# Changing a minibinder against a clostridial DNA-binding protein

A lone cysteine sits in a loop at one end of this binding site, which continues across helices and onto nearby strands. The target is a bacterial DNA-binding protein from Clostridia, possibly just one domain of it. The binder is a 92-residue miniprotein that meets it with helices 1 and 4.

Target sequence: MLTKEIINETAKRMGCYRKDARELLLQHFVSVLTEAAVRGEKVHLAGLGTFYPARSRKPRKDGIRQTVLKFKAAKPLLRRINPNDGGELK

Starting binder: SEEEEREERREVIRLLRLLRRIQRRFARKGTSPAASPEERRRFRRSGVRRILRRVERALRALEEGRISPREAKEAGLQAIVRFISAASAVVS

All structures and outcomes here are computed, with each change judged from a predicted interface and nothing measured. Every variant is built from, and compared with, the best design so far, called the working design. Changed residues always belong to the binder, and the residues they contact belong to the target.

## R21H

Q: What happens with histidine at position 21 in helix 1?

A: R21H is predicted to impair binding. Arg21 forms a salt bridge with the target's Asp20, whereas the shorter, mostly neutral histidine finds no steady partner. The binder also shifts and loses other helix 1 contacts, so the bridge may not be the whole explanation.

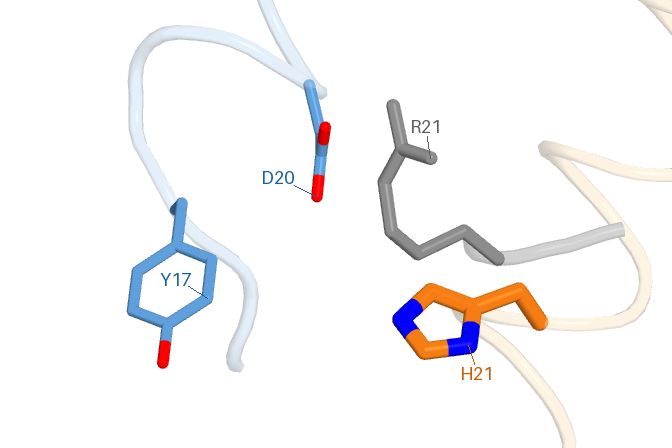
R21H near Tyr17 and Asp20, with the old side chain in gray, the new one in orange and target residues in blue. Throughout, dashed lines are the polar contacts of just the one model drawn; the discussion ignores those that don't recur across predictions.

## R21E/I22L

Q: How does a charge reversal fare alongside a leucine?

A: R21E/I22L underperforms badly in silico, and the model cannot place it reliably. Glutamate could repel Asp20, while leucine may fit differently where Ile22 rests against Cys16, Asp20 and Leu24. Either could be responsible.

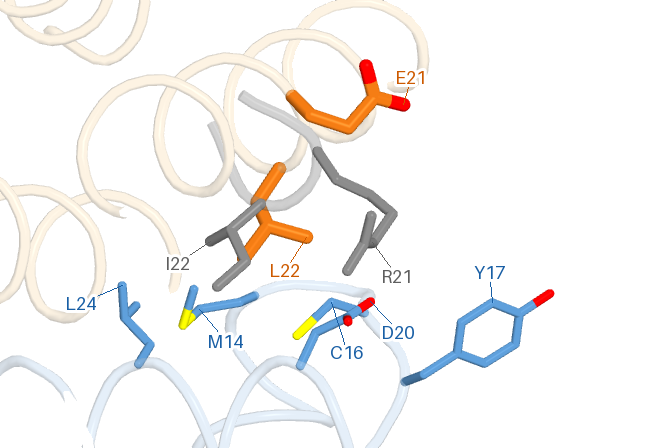
R21E/I22L with the target's Cys16, Asp20 and Leu24.

## L18A

Q: What does alanine do at position 18?

A: L18A is expected to reduce affinity sharply. Leu18 lies across the target's Asp20, Glu23 and Leu24, and without it no dependable complex emerges. A methyl group probably covers too little of this surface.

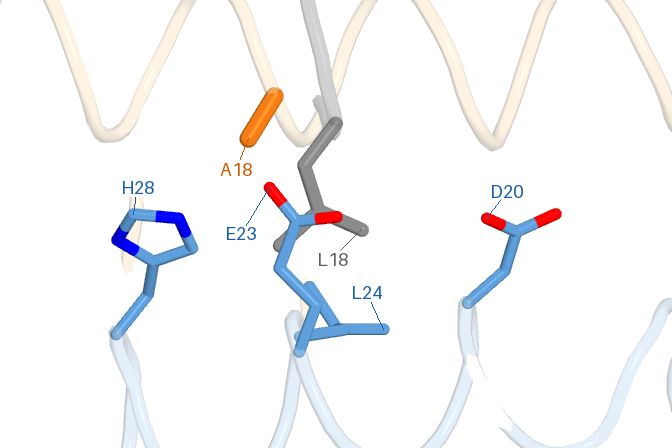
L18A with the target's Asp20, Glu23 and Leu24.

## F26I

Q: Can isoleucine stand in for Phe26?

A: F26I is far less likely to bind, by the model. The ring of Phe26 leans on the target's Met14, and the variant's placement is uncertain. Methionine pairs well with aromatic faces, so shape may matter beyond hydrophobicity.

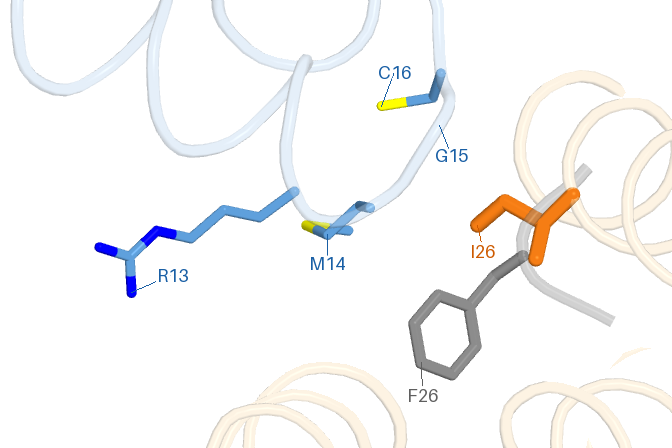
F26I beside the target's Met14.

## L19Q

Q: How does glutamine do at position 19?

A: L19Q underperforms in silico. Old and new side chains both just graze Leu24, which explains little. Farther along the helix, the binder's Lys29 loses its hydrogen bond to the target's Lys12 backbone, hinting at an indirect effect.

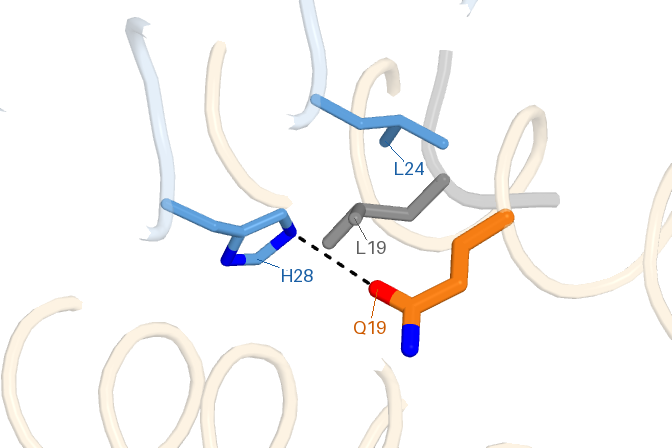
L19Q near the target's Leu24 and His28.

## R21Y/I84A

Q: What follows from tyrosine in helix 1 and alanine in helix 4?

A: R21Y/I84A is predicted to impair binding severely, leaving no trustworthy arrangement. Tyrosine lacks the charge that pairs Arg21 with Asp20, and alanine lacks the bulk that Ile84 sets against Phe29. Their effects cannot be separated.

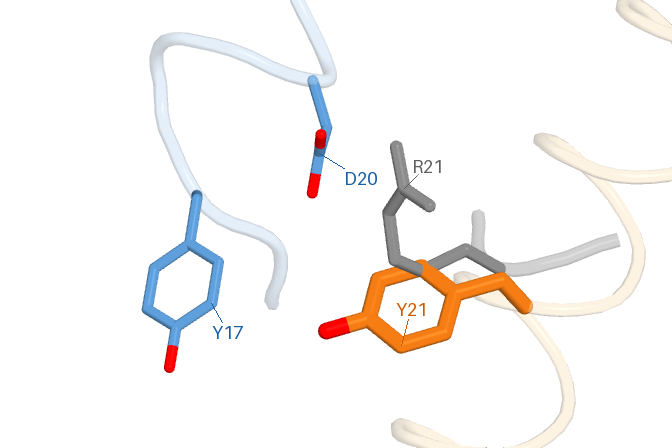
R21Y near the target's Tyr17 and Asp20.

## L77Q

Q: What does glutamine do at position 77 in helix 4?

A: L77Q is predicted to improve binding, and becomes the working design. Gln77 keeps leucine's contact with Val32 and adds a hydrogen bond to Glu35, which also gains a salt bridge from the binder's Lys73. A carbon stem with a polar tip seems to suit this border between oily and charged surface.

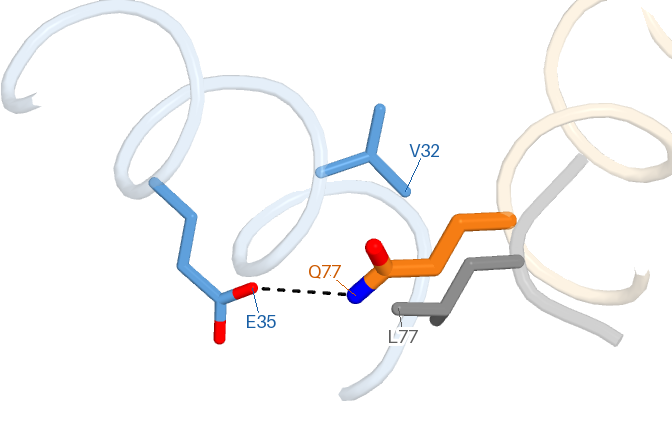
L77Q with the target's Val32 and Glu35.

## G30Y/I80V/R82D/V91I

Q: How do these changes across both helices fare?

A: G30Y/I80V/R82D/V91I outperforms the working design in silico and replaces it. Tyr30 hydrogen-bonds to the Arg13 backbone, where glycine had no steady contact. Val80 retains Leu24, His28 and Phe29, Ile91 stays against Arg13, and position 82 remains without a partner. The binder's Phe83 also reaches Leu24. No single change can claim the gain.

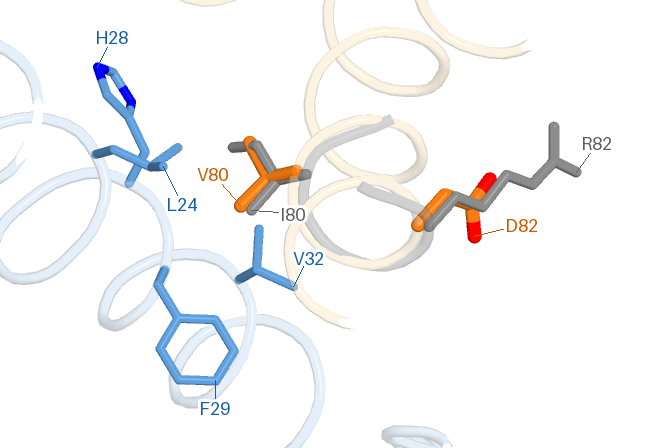
I80V/R82D with the target's Leu24, His28, Phe29 and Val32.

## K29Y

Q: What about tyrosine at position 29?

A: K29Y is expected to reduce affinity. Lys29 hydrogen-bonds to the target's Lys12 backbone, while tyrosine makes no lasting contact. A flexible amine probably reaches this helix end more easily than a rigid ring.

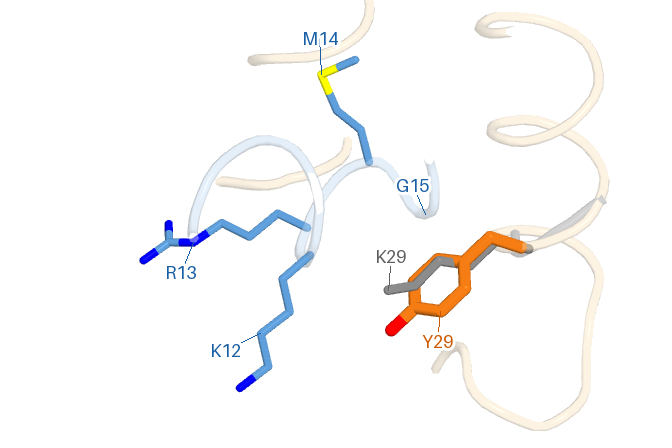
K29Y near the target's Lys12 and Arg13.

## R21N/Q77N

Q: What happens with asparagine at both 21 and 77?

A: R21N/Q77N leaves predicted binding about the same, and is not kept. Asn21 gives up the Asp20 bridge, Asn77 touches Val32 without bonding to Glu35, and the binder's Lys73 loses its bridge too. These polar links appear dispensable here, which cautions against blaming the earlier position 21 results on a lost bridge alone.

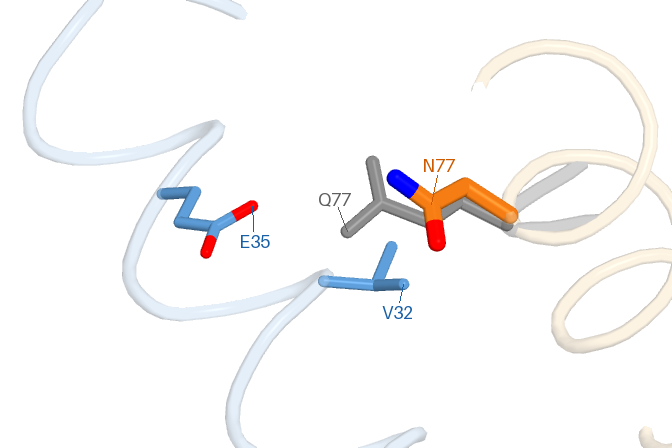
Q77N with the target's Val32 and Glu35.

## L15A

Q: What does alanine do at position 15?

A: L15A performs about equally in silico, so the working design stays. Leu15 rests against the target's His28, which alanine only brushes. This contact seems to contribute little.

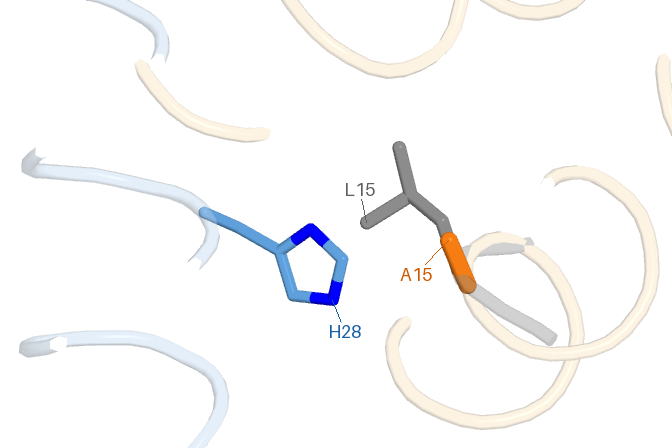
L15A beside the target's His28.

## L15S/R25M/Q77K/V80Y

Q: How does the binder take serine, methionine, lysine and tyrosine together?

A: By the model, L15S/R25M/Q77K/V80Y is much less likely to bind, and has no reliable placement. Methionine cannot reproduce the Arg25 side chain's hydrogen bonding at the Gly15 backbone, and tyrosine may crowd Leu24, His28 and Phe29. The changes facing His28 and Glu35 could also contribute.

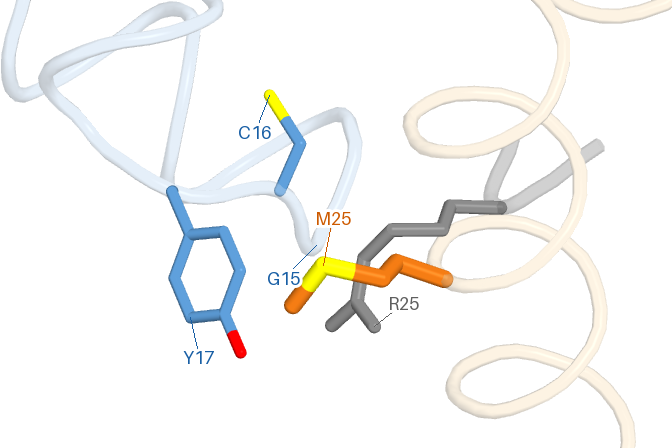
R25M with the target's Gly15, Cys16 and Tyr17.

## L15A/F26Y/V81W/I84M

Q: What if alanine at 15 comes with larger residues elsewhere?

A: L15A/F26Y/V81W/I84M underperforms heavily in silico, with no convincing complex. L15A alone is neutral, so suspicion falls on the others: Phe26 normally meets Met14, Val81 meets Val32 and Val43, and Ile84 meets Phe29. These spots may have little spare room.

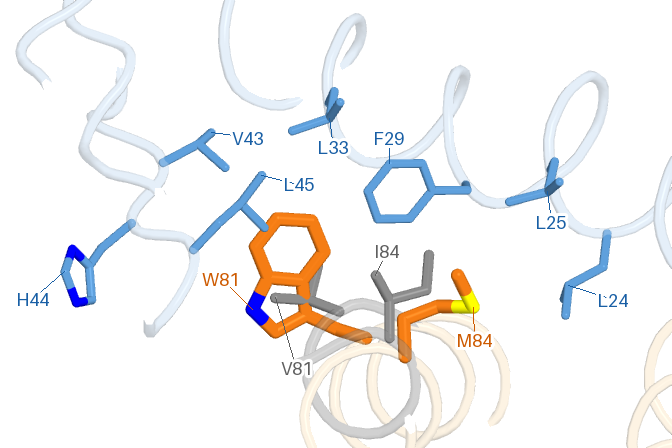
V81W/I84M near the target's Phe29, Val43 and Leu45.

## F83M/S85R

Q: How do methionine and arginine fare in helix 4?

A: F83M/S85R is predicted to impair binding. Phe83 contacts Met14 and Leu24, but methionine only skims Met14. Arg85 trades serine's hydrogen bond to the Ala46 backbone for one to the His44 backbone, and the binder's Val81 leaves Val43. Thinner hydrophobic packing is a plausible cause.

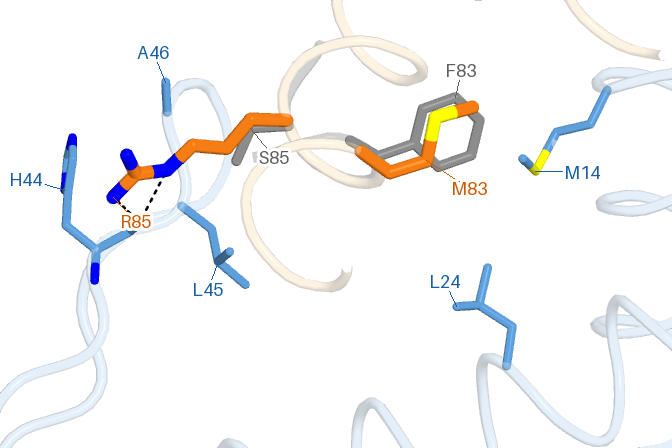
F83M/S85R with the target's Met14, Leu24, His44 and Ala46.

## G76A/S88I

Q: What do alanine at 76 and isoleucine at 88 bring?

A: G76A/S88I is expected to enhance affinity, and is carried forward. Ser88 scarcely reaches Ala46, whereas Ile88 settles against Leu48, and the binder's Ile84 picks up Leu45. Position 76 has no steady contact either way, though alanine may stiffen the helix. Both changes could help.

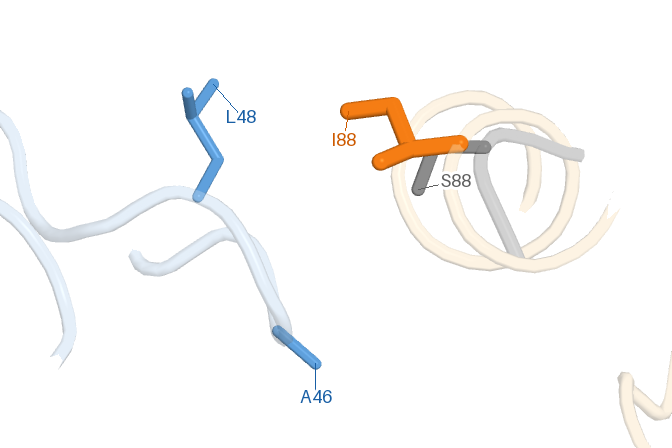
S88I with the target's Ala46 and Leu48.

## V81W

Q: What does tryptophan at 81 do by itself?

A: V81W is expected to reduce affinity greatly. Valine touches Val43, while tryptophan spreads over Phe29, Val32, Val43 and Leu45. Meanwhile the binder's Val80 loses Phe29, Ile88 loses Leu48, and Lys73 loses Glu35. The large ring seems to gain its contacts by dislodging its neighbors.

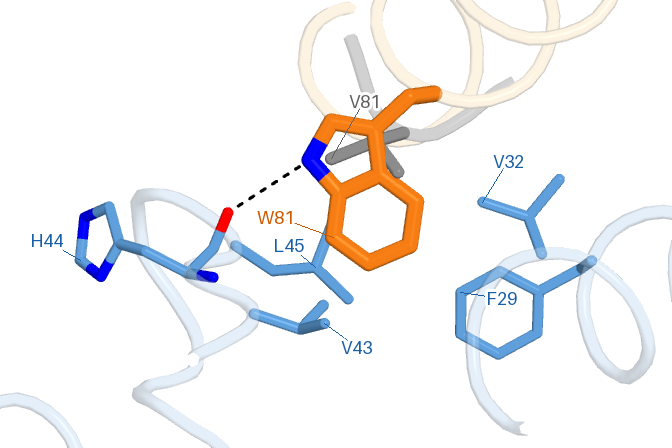
V81W among the target's Phe29, Val32, Val43 and Leu45.

## L15E/L19V/R25W/Q77W

Q: How does a pair of tryptophans fare with glutamate and valine?

A: L15E/L19V/R25W/Q77W falls far behind in silico. Glu15 adds a hydrogen bond to His28, and Val19, like leucine, grazes Leu24. Trp25 forfeits arginine's hold on Gly15 and Tyr17, while Trp77 lies against Val32 and Glu35 without a hydrogen bond. With the binder's Lys73, Ile84 and Ile91 also losing interactions, the cost may be widely shared.

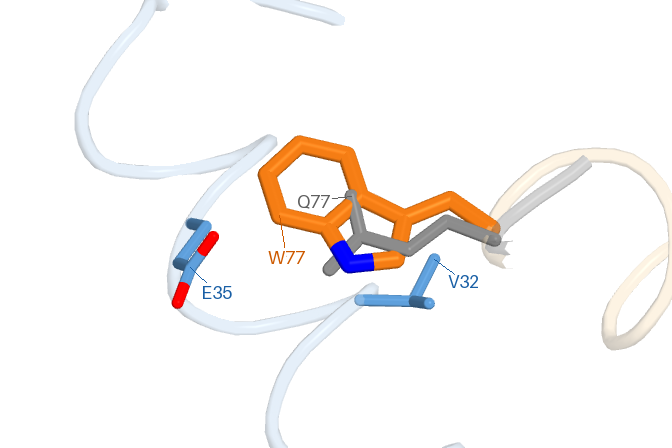
Q77W with the target's Val32 and Glu35.

## E11S/Y30F/S85A/I91L

Q: What comes of these mostly conservative changes?

A: E11S/Y30F/S85A/I91L is about as likely to bind, by the model, and is not adopted. Positions 30 and 91 lose hydrogen bonds to the Arg13 backbone, but the binder's Lys29 gains one. Ala85 exchanges the Ala46 bond for contact with Leu45, and position 11 still has no partner. Losses and gains may cancel.

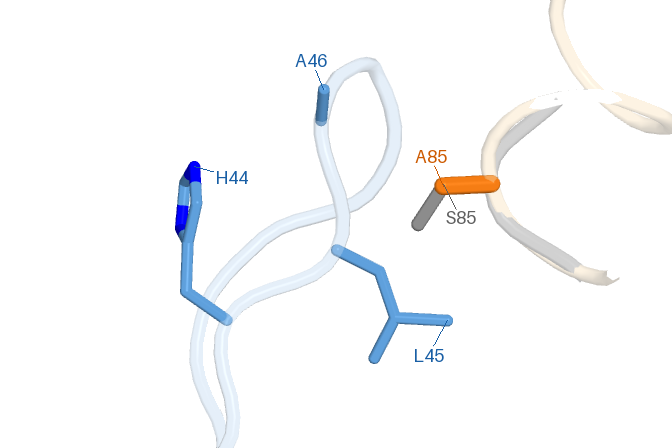
S85A near the target's Leu45 and Ala46.

## R25V/S85R

Q: What happens with valine at 25 and arginine at 85?

A: R25V/S85R is predicted to impair binding. Val25 touches Cys16 in place of arginine's Gly15 hydrogen bond and Tyr17 contact. Arg85 rests on Ala46 without serine's hydrogen bond. As in the other S85R variant, the binder's Val81 loses Val43, suggesting crowding, though neither change is tested alone.

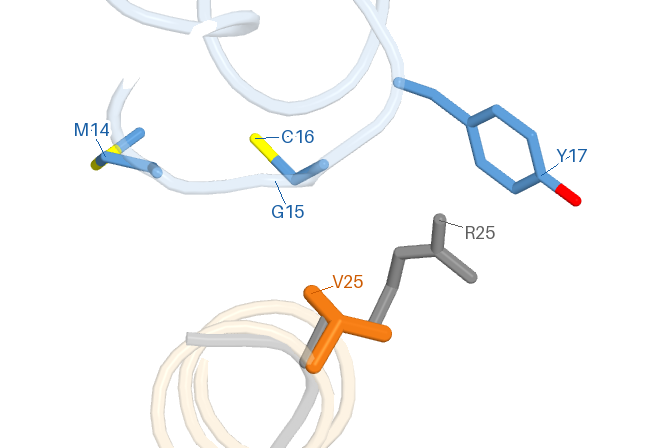
R25V with the target's Gly15, Cys16 and Tyr17.

## The resulting design

The best design carries G30Y/G76A/L77Q/I80V/R82D/S88I/V91I. It far outperforms the starting binder in silico, and its interface is predicted with confidence.

Final binder: SEEEEREERREVIRLLRLLRRIQRRFARKYTSPAASPEERRRFRRSGVRRILRRVERALRALEEGRISPREAKEAAQQAVVDFISAAIAVIS

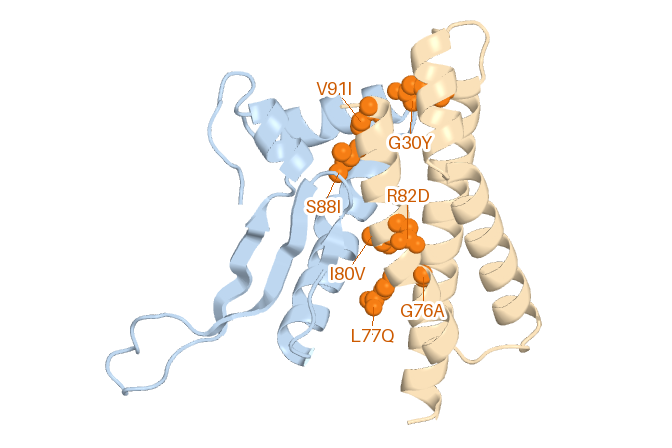
The final complex, with the target in pale blue, the binder in pale orange and changed side chains as orange spheres.

## What this target wants

The predictions favor closely fitted hydrophobic side chains. On binder helix 1, single changes support leucine at 18, by the target's Asp20 and Glu23, and phenylalanine at 26, against Met14. On helix 4, the favored design sets Val80, Val81, Phe83, Ile84 and Ile88 across the target's Met14, Leu24, Phe29, Val32, Val43, Leu45 and Leu48, though most of that evidence comes from combined changes.

Around the edge, the model favors flexible polar residues: Lys29 and probably Arg25 for the target's backbone at Lys12 and Gly15, and glutamine over leucine at 77, between Val32 and Glu35. The salt bridges appear negotiable, and position 15 tolerates alanine.

The predictions argue against trimming Leu18, replacing the Phe26 ring with isoleucine, or introducing Gln19, His21 or Tyr29. They also disfavor bulk facing the target's strands, clearly for tryptophan at 81 and tentatively for arginine at 85.